# Designing a minibinder against S-adenosylmethionine decarboxylase

The target is bacterial S-adenosylmethionine decarboxylase proenzyme.

Target sequence: MDALGAHLLLELKECDAELLNDLDCVREVLMRAANESGATVVGDTFYKFQPIGVTGIVAIAESHIGIHTWPEYSYAAADIFTCGESLRPYRAAEMIIQGLRCGEPSITEIKRGIVVPRTVAVGLR

Starting binder sequence: GSGRLELNEAGREAYRKVLKIALRRMHPDIPEEPLEKLASALVAMVENTGYPYEFMEHHFGLSREETERLLREAS

Predicted complex (target, then binder):
């Protein structure tokens, strides 16, 4: 039973708007973040909307990294979901924040329905 | 609790329809093929998270009430 994973919700404010509107850049940032988290990527899907915006998903077995950008507001909403303690979701978050040159990042970790005790690190390392 | 939302086939189809609506609202001119591809991938993300209402609000700005209404209409 996979009782818990780490689910991080990222609100990325004051990002570089040109990067947020660049599909190749956003994809590279998420792919590097997945690799730095210790995950093995099994697929990805990215789409560049007209006139503006990118949505992307990187699939990692029973995990993922997703993003939706609003370059017109210099903002992106991303999420990182990882299963198992061998992965490093906060490292992935740092890679995304740095890669998109985010000036005002905010991370929320969701821990709902905990029925099996385990140690969970909260906040940035 | 469970770290997953376990959807049957009908539930996955309902979420796929809602996700297409949400994507189309944000991007009215998105072609059908990429719309279908994105919606299908997003259903998998919803299942993985186990927190569909937080997911829908975070990514699409949809309230819980609106998400529930759309799911009911898609069923």
């Amino acid at each position: 039973m996979d009782a818990l994973g780490a689910h991080l919700l990222l609100e990325l404010k004051e990002c570089d708007a040109e990067l947020l509107n660049d599909l190749d850049c956003v994809r590279e940032v998420l792919m590097r973040a997945a690799n730095e988290s210790g995950a093995t990527v099994v697929g990805d899907t990215f789409y560049k909307f007209q006139p503006i915006g990118v949505t992307g998903i990187v699939a990692i077995a029973e995990s993922h990294i997703g993003i939706h950008t609003w370059p017109e507001y210099s903002y992106a909403a991303a999420d990182i979901f990882t299963c198992g303690e061998s992965l490093r979701p906060y490292r992935a978050a740092e890679m995304i924040i740095q890669g998109l040159r985010c000036g005002e990042p905010s991370i929320t970790e969701i821990k709902r329905g905990i029925v099996v005790p385990r140690t969970v690190a909260v906040g940035l390392r | 609790g469970s770290g997953r939302l376990e959807l049957n086939e009908a539930g996955r189809e309902a979420y796929r329809k809602v996700l297409k609506i949400a994507l189309r609202r944000m991007h009215p001119d998105i072609p059908e093929e990429p719309l279908e591809k994105l919606a299908s991938a997003l259903v998998a993300m919803v299942e993985n998270t186990g927190y569909p209402y937080e997911f829908m609000e975070h990514h699409f700005g949809l309230s819980r009430e609106e998400t529930e209404r759309l799911l009911r209409e898609a069923s």

All structures and binding effects described here are computed predictions, and none comes from a laboratory measurement.

## The binder's N-terminal loop and helix 3

Round 1 mutates the binder's S to H at position 2 and R to D at position 4, and predicted affinity is essentially unchanged. Both sit in the N-terminal loop. The binder has no reliable placement on the target before or after, so there are no contacts to interpret. The starting design remains the current lead.

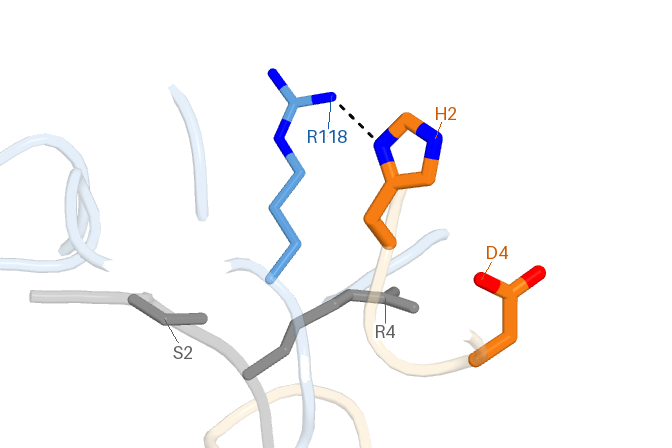
S to H at position 2 and R to D at position 4 near target R118, with the old binder laid onto the new pose, old side chains in gray, new ones in orange and target residues in blue. Only one of the repeated predictions is pictured each time, with dashes for its possible hydrogen bonds; the text follows the consensus of the predictions, so the two can differ.

Round 2 changes H to Y at position 59, in helix 3, and is predicted to strengthen binding greatly. The binder now has a well-defined placement. Its Y59 lies against target I67, H68, A77, A78 and D79, and hydrogen bonds to the backbone of G66, I67 and D79 as well as to the D79 side chain. Tyrosine reaches farther than histidine and combines a broad ring with a hydroxyl, which probably lets it cover this patch while satisfying its polar groups. This design becomes the current lead.

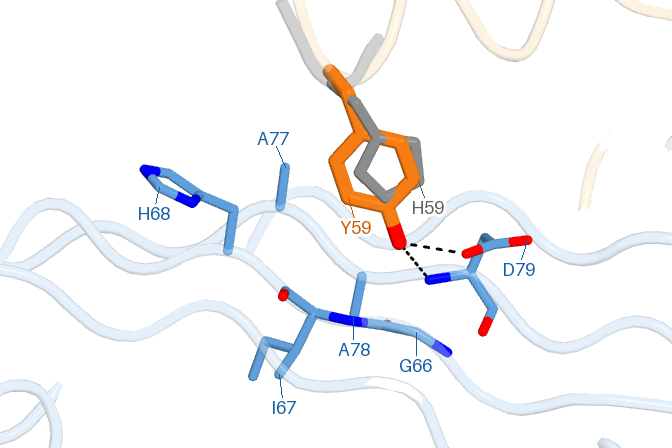
H to Y at position 59, with target G66, I67, H68, A77, A78 and D79.

## Helix 2 and the loop before it

In round 3, P to S at position 34 and A to E at position 41 together give much lower predicted affinity. Both are in helix 2. The serine meets target Y47 as the proline does, and the glutamate, like the alanine, only grazes target T45 and I57. Elsewhere, binder Y59 loses its hydrogen bond to the target I67 backbone. These small differences hardly explain the drop. A charge beside isoleucine may be costly, or proline's rigidity may matter, but the pair cannot be separated. Neither is kept.

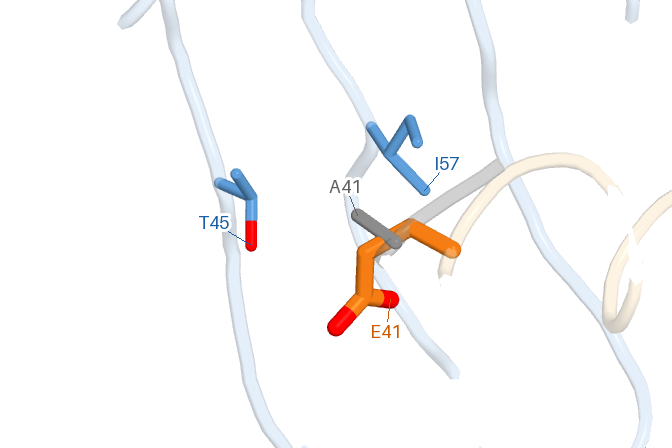
A to E at position 41, with target T45 and I57.

Round 4 replaces H with L at position 27, which is predicted to weaken binding sharply. In the current lead, this loop histidine rests against target F49 and H68 and hydrogen bonds to H68. With leucine, the binder can no longer be placed with confidence. Leucine offers neither a flat ring nor a hydrogen-bonding group, and either loss could be responsible. Histidine stays.

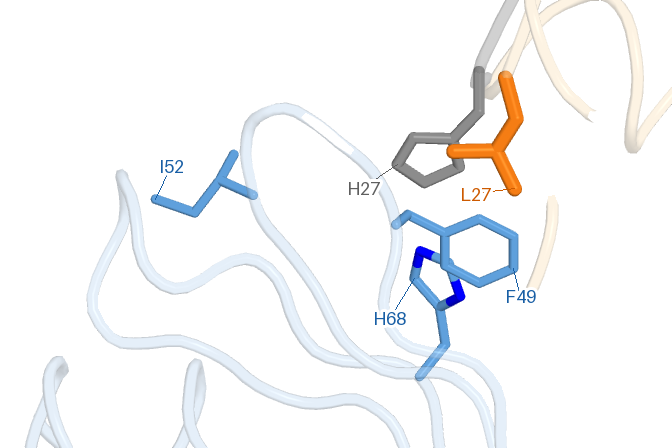
H to L at position 27, with target F49, I52 and H68.

## Helix 3 and the N-terminal loop

Round 5 exchanges F for L at position 55, in helix 3, and leaves predicted affinity about level. The phenylalanine only brushes target D79, whereas leucine sits against both D79 and H7. Binder A41 also gains contact with target T45. In return, binder H27 loses its packing with target H68, binder M45 loses target I57, and binder H58 loses a hydrogen bond to the target L10 backbone. Gains and losses plausibly cancel, and the current lead stands.

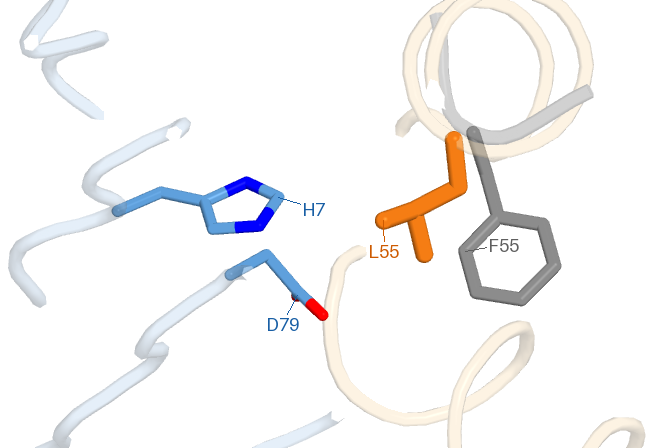
F to L at position 55, with target H7 and D79.

Round 6, R to K at position 4, has no appreciable effect on predicted binding. Neither side chain makes lasting contact with the target from this loop, and both are positively charged, so little changes chemically. Arginine is retained.

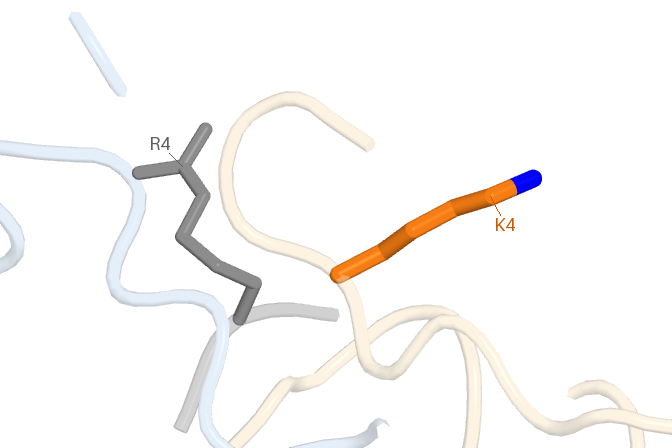
R to K at position 4, with the old binder laid onto the new pose and no target residue near enough to draw.

Round 7 changes Y to N at position 59, and predicted affinity falls steeply. Of the tyrosine's many partners, asparagine reaches only target H68, which it touches and hydrogen bonds to. The binder shifts: its F55 and F60 gain contact with target D79 and H68 respectively, while its H27 lets go of H68. Histidine and asparagine can both form hydrogen bonds, yet both fare far worse here than tyrosine. The site therefore seems to need reach and ring surface as well as polarity, and Y59 stays.

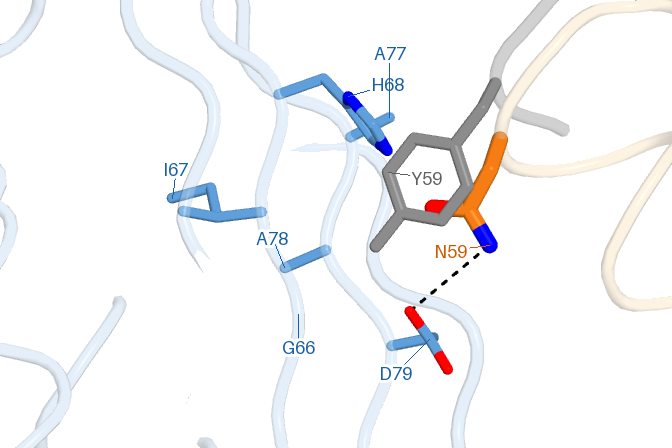
Y to N at position 59, with target G66, I67, H68, A77, A78 and D79.

## The middle helix and its neighbors

Round 8 combines I to V at position 30 with L to M at position 42, and is predicted to strengthen binding. In the loop before helix 2, valine keeps the isoleucine's contacts with target Y47 and F49. Within helix 2, the leucine rests on target I57, while methionine only skims T55 and I57. Binder H27 also loses its packing with target H68. The contacts do not account for the gain, and neither mutation can be credited alone. Both pass into the current lead.

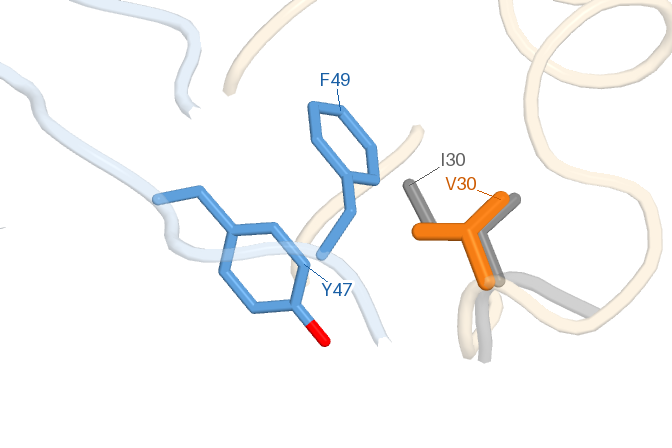
I to V at position 30, with target Y47 and F49.

Round 9 mutates Y to E at position 51, and predicted affinity is higher. From the loop between helices 2 and 3, the tyrosine lies against target I110 and R112. Glutamate gives up I110 but forms a salt bridge with R112. The binder shifts, so that its N48 gains contact with target S63 and a hydrogen bond to H64, while its K37 leaves target T45. The charge pairing is a likely source of the gain, perhaps helped by the new seating of helix 2. E51 joins the current lead.

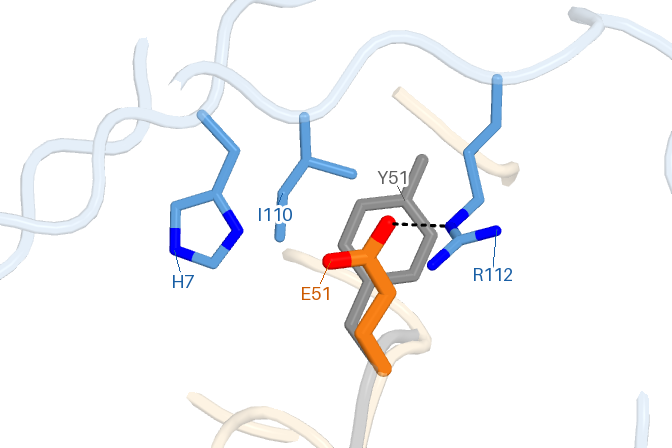
Y to E at position 51, with target H7, I110 and R112.

## Helix 3 and the outer positions

Round 10 makes two mutations in helix 3, Y to F at position 53 and H to F at position 58, with predicted affinity much the same. Position 53 has no persistent target partner with either residue. At 58, histidine touches target L9 and A77 and hydrogen bonds to the A78 backbone. Phenylalanine keeps the first two contacts and trades the hydrogen bond for packing against A78. Binder E54 loses target I110. Either ring appears able to serve on this largely nonpolar patch, and the pair is not adopted.

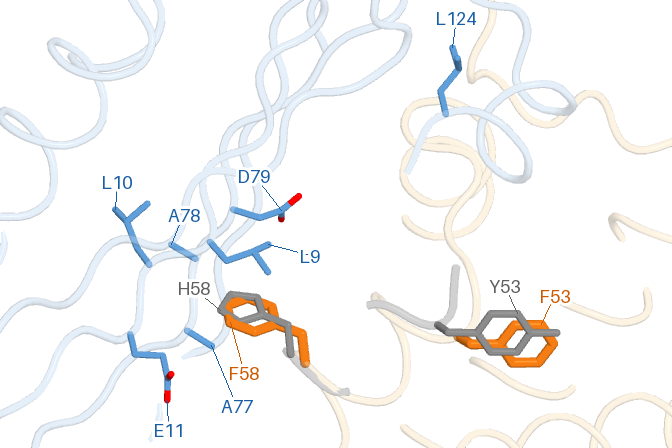
Y to F at position 53 and H to F at position 58, with target L9, L10, E11, A77, A78, D79 and L124.

In round 11, E to D at position 6 makes no real difference to predicted binding. The mutation shortens an acidic side chain in the N-terminal loop, and neither version engages the target consistently. Binder N48 loses its packing with target S63 at no evident cost. The current lead is unchanged.

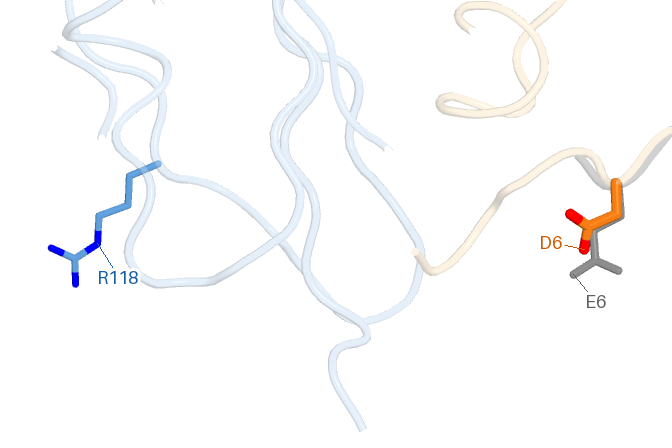
E to D at position 6, with target R118.

## Helix 2 and the terminal loops

Round 12 pairs L to A at position 35 with N to Q at position 48, both in helix 2, and predicted affinity holds steady. Neither residue at 35 makes sustained contact with the target. At 48, glutamine reproduces the asparagine's interactions, lying against target E62, S63 and F81 and hydrogen bonding to H64 and the S63 backbone. Binder K37 regains target T45, and binder E54 loses target I110. The shared amide group seems to matter more than side-chain length. Neither mutation is carried forward.

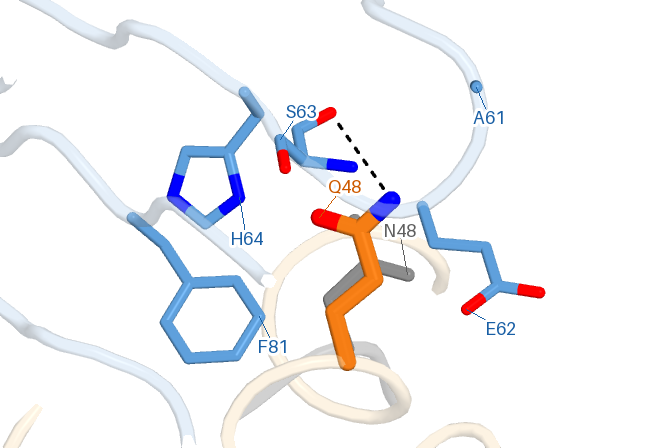
N to Q at position 48, with target A61, E62, S63, H64 and F81.

Round 13, L to V at position 62, is predicted to be neutral for binding. This binder position follows helix 3 and has no regular target contact with either side chain. Binder E54 again loses target I110 without a penalty, which suggests that this contact contributes little. Leucine remains.

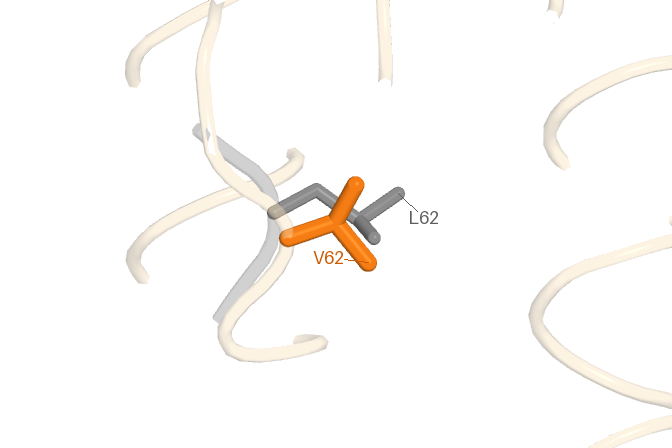
L to V at position 62, with no target residue near enough to draw.

Round 14 changes M to N at position 45 and T to S at position 49, and is predicted to weaken binding severely. Both lie in helix 2. The methionine spans target I57 and H64, but asparagine keeps only H64. The threonine sits against target H7 and F81, whereas serine just grazes H7 and R112. Binder M42 gains contact with target I57, but binder A41 loses it, and binder N48 loses its packing with target E62 and S63. Both mutations remove nonpolar surface, which probably loosens the helix against the target, though their separate shares are unknown. The current lead is kept.

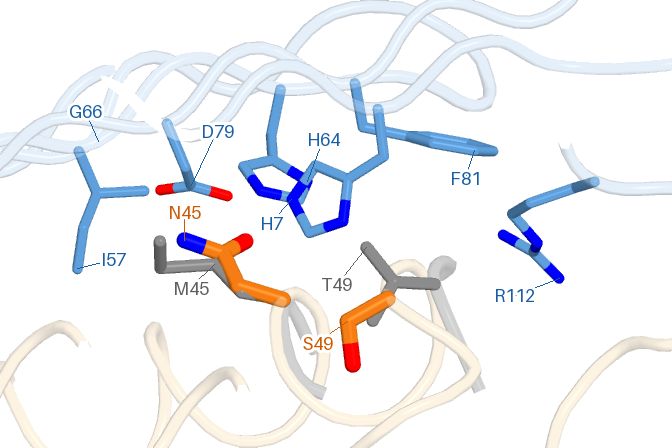
M to N at position 45 and T to S at position 49, with target H7, I57, H64, G66, D79, F81 and R112.

Round 15 swaps L for I at position 7, with little change in predicted affinity. The leucine, in the N-terminal loop, touches target A121. Isoleucine finds no stable partner, and the binder shifts. That peripheral contact appears dispensable, but the mutation offers no advantage and is left out.

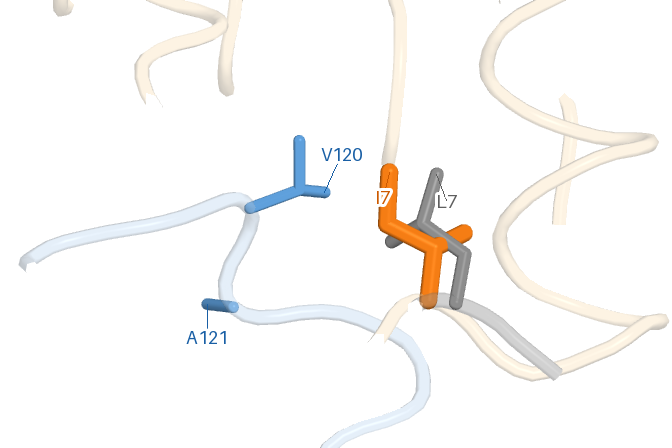
L to I at position 7, with target V120 and A121.

Round 16 mutates M to F at position 45, and predicted affinity is far lower. Phenylalanine keeps the methionine's contacts with target I57 and H64 and adds V58 and A59. However, the binder shifts, its A41 loses target I57, and its N48 loses both its packing and its backbone hydrogen bond with target S63. The rigid ring may push helix 2 out of place where flexible methionine can adapt. A side chain can thus touch more of the target while the design as a whole suffers. Methionine stays.

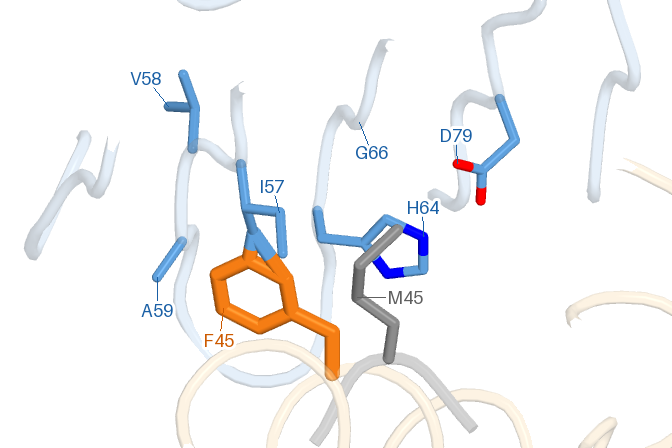
M to F at position 45, with target I57, V58, A59, H64, G66 and D79.

## The interface as a whole

The best design is the current lead from round 9. It carries I to V at position 30, L to M at position 42, Y to E at position 51 and H to Y at position 59. Its predicted affinity is far higher than that of the start, and its interface is modelled with confidence.

Final binder sequence: GSGRLELNEAGREAYRKVLKIALRRMHPDVPEEPLEKLASAMVAMVENTGEPYEFMEHYFGLSREETERLLREAS

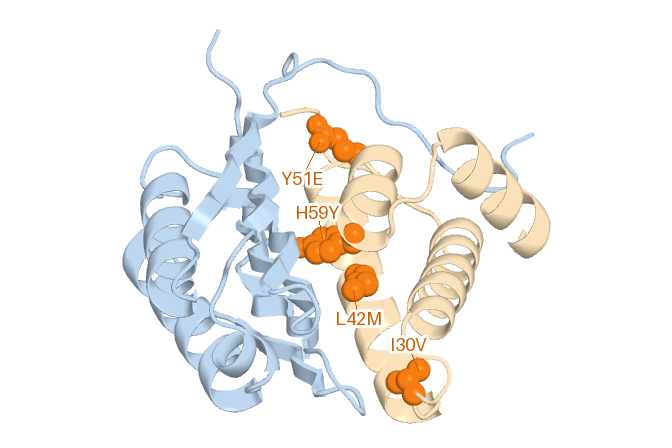
The final complex, with the target in pale blue, the binder in pale orange and side chains that differ from the start as orange spheres.

The predictions favor, above all, tyrosine at binder position 59, where it covers target I67, H68 and A77 to D79 and hydrogen bonds to G66 and D79. They also favor an acidic side chain at binder position 51, opposite target R112, and histidine at binder position 27, beside target F49. Either histidine or phenylalanine appears to suit binder position 58, against target L9 and A77.

Along the binder's helix 2, the preferred arrangement is flexible methionine at 45 against target I57 and H64, an amide at 48 for target S63 and H64, and threonine at 49 against target H7 and F81. Nonpolar binder residues V30, P34 and L38 cover the region around target Y47 and F49, and V30 and M42 are favored as a pair.

The mutations to avoid, according to the predictions, are a shorter side chain at binder position 59, leucine at 27 and a bulky ring at 45. The same holds for serine at 34 combined with glutamate at 41, and for asparagine at 45 combined with serine at 49. Conservative changes in the binder's terminal loops are expected to do little for binding.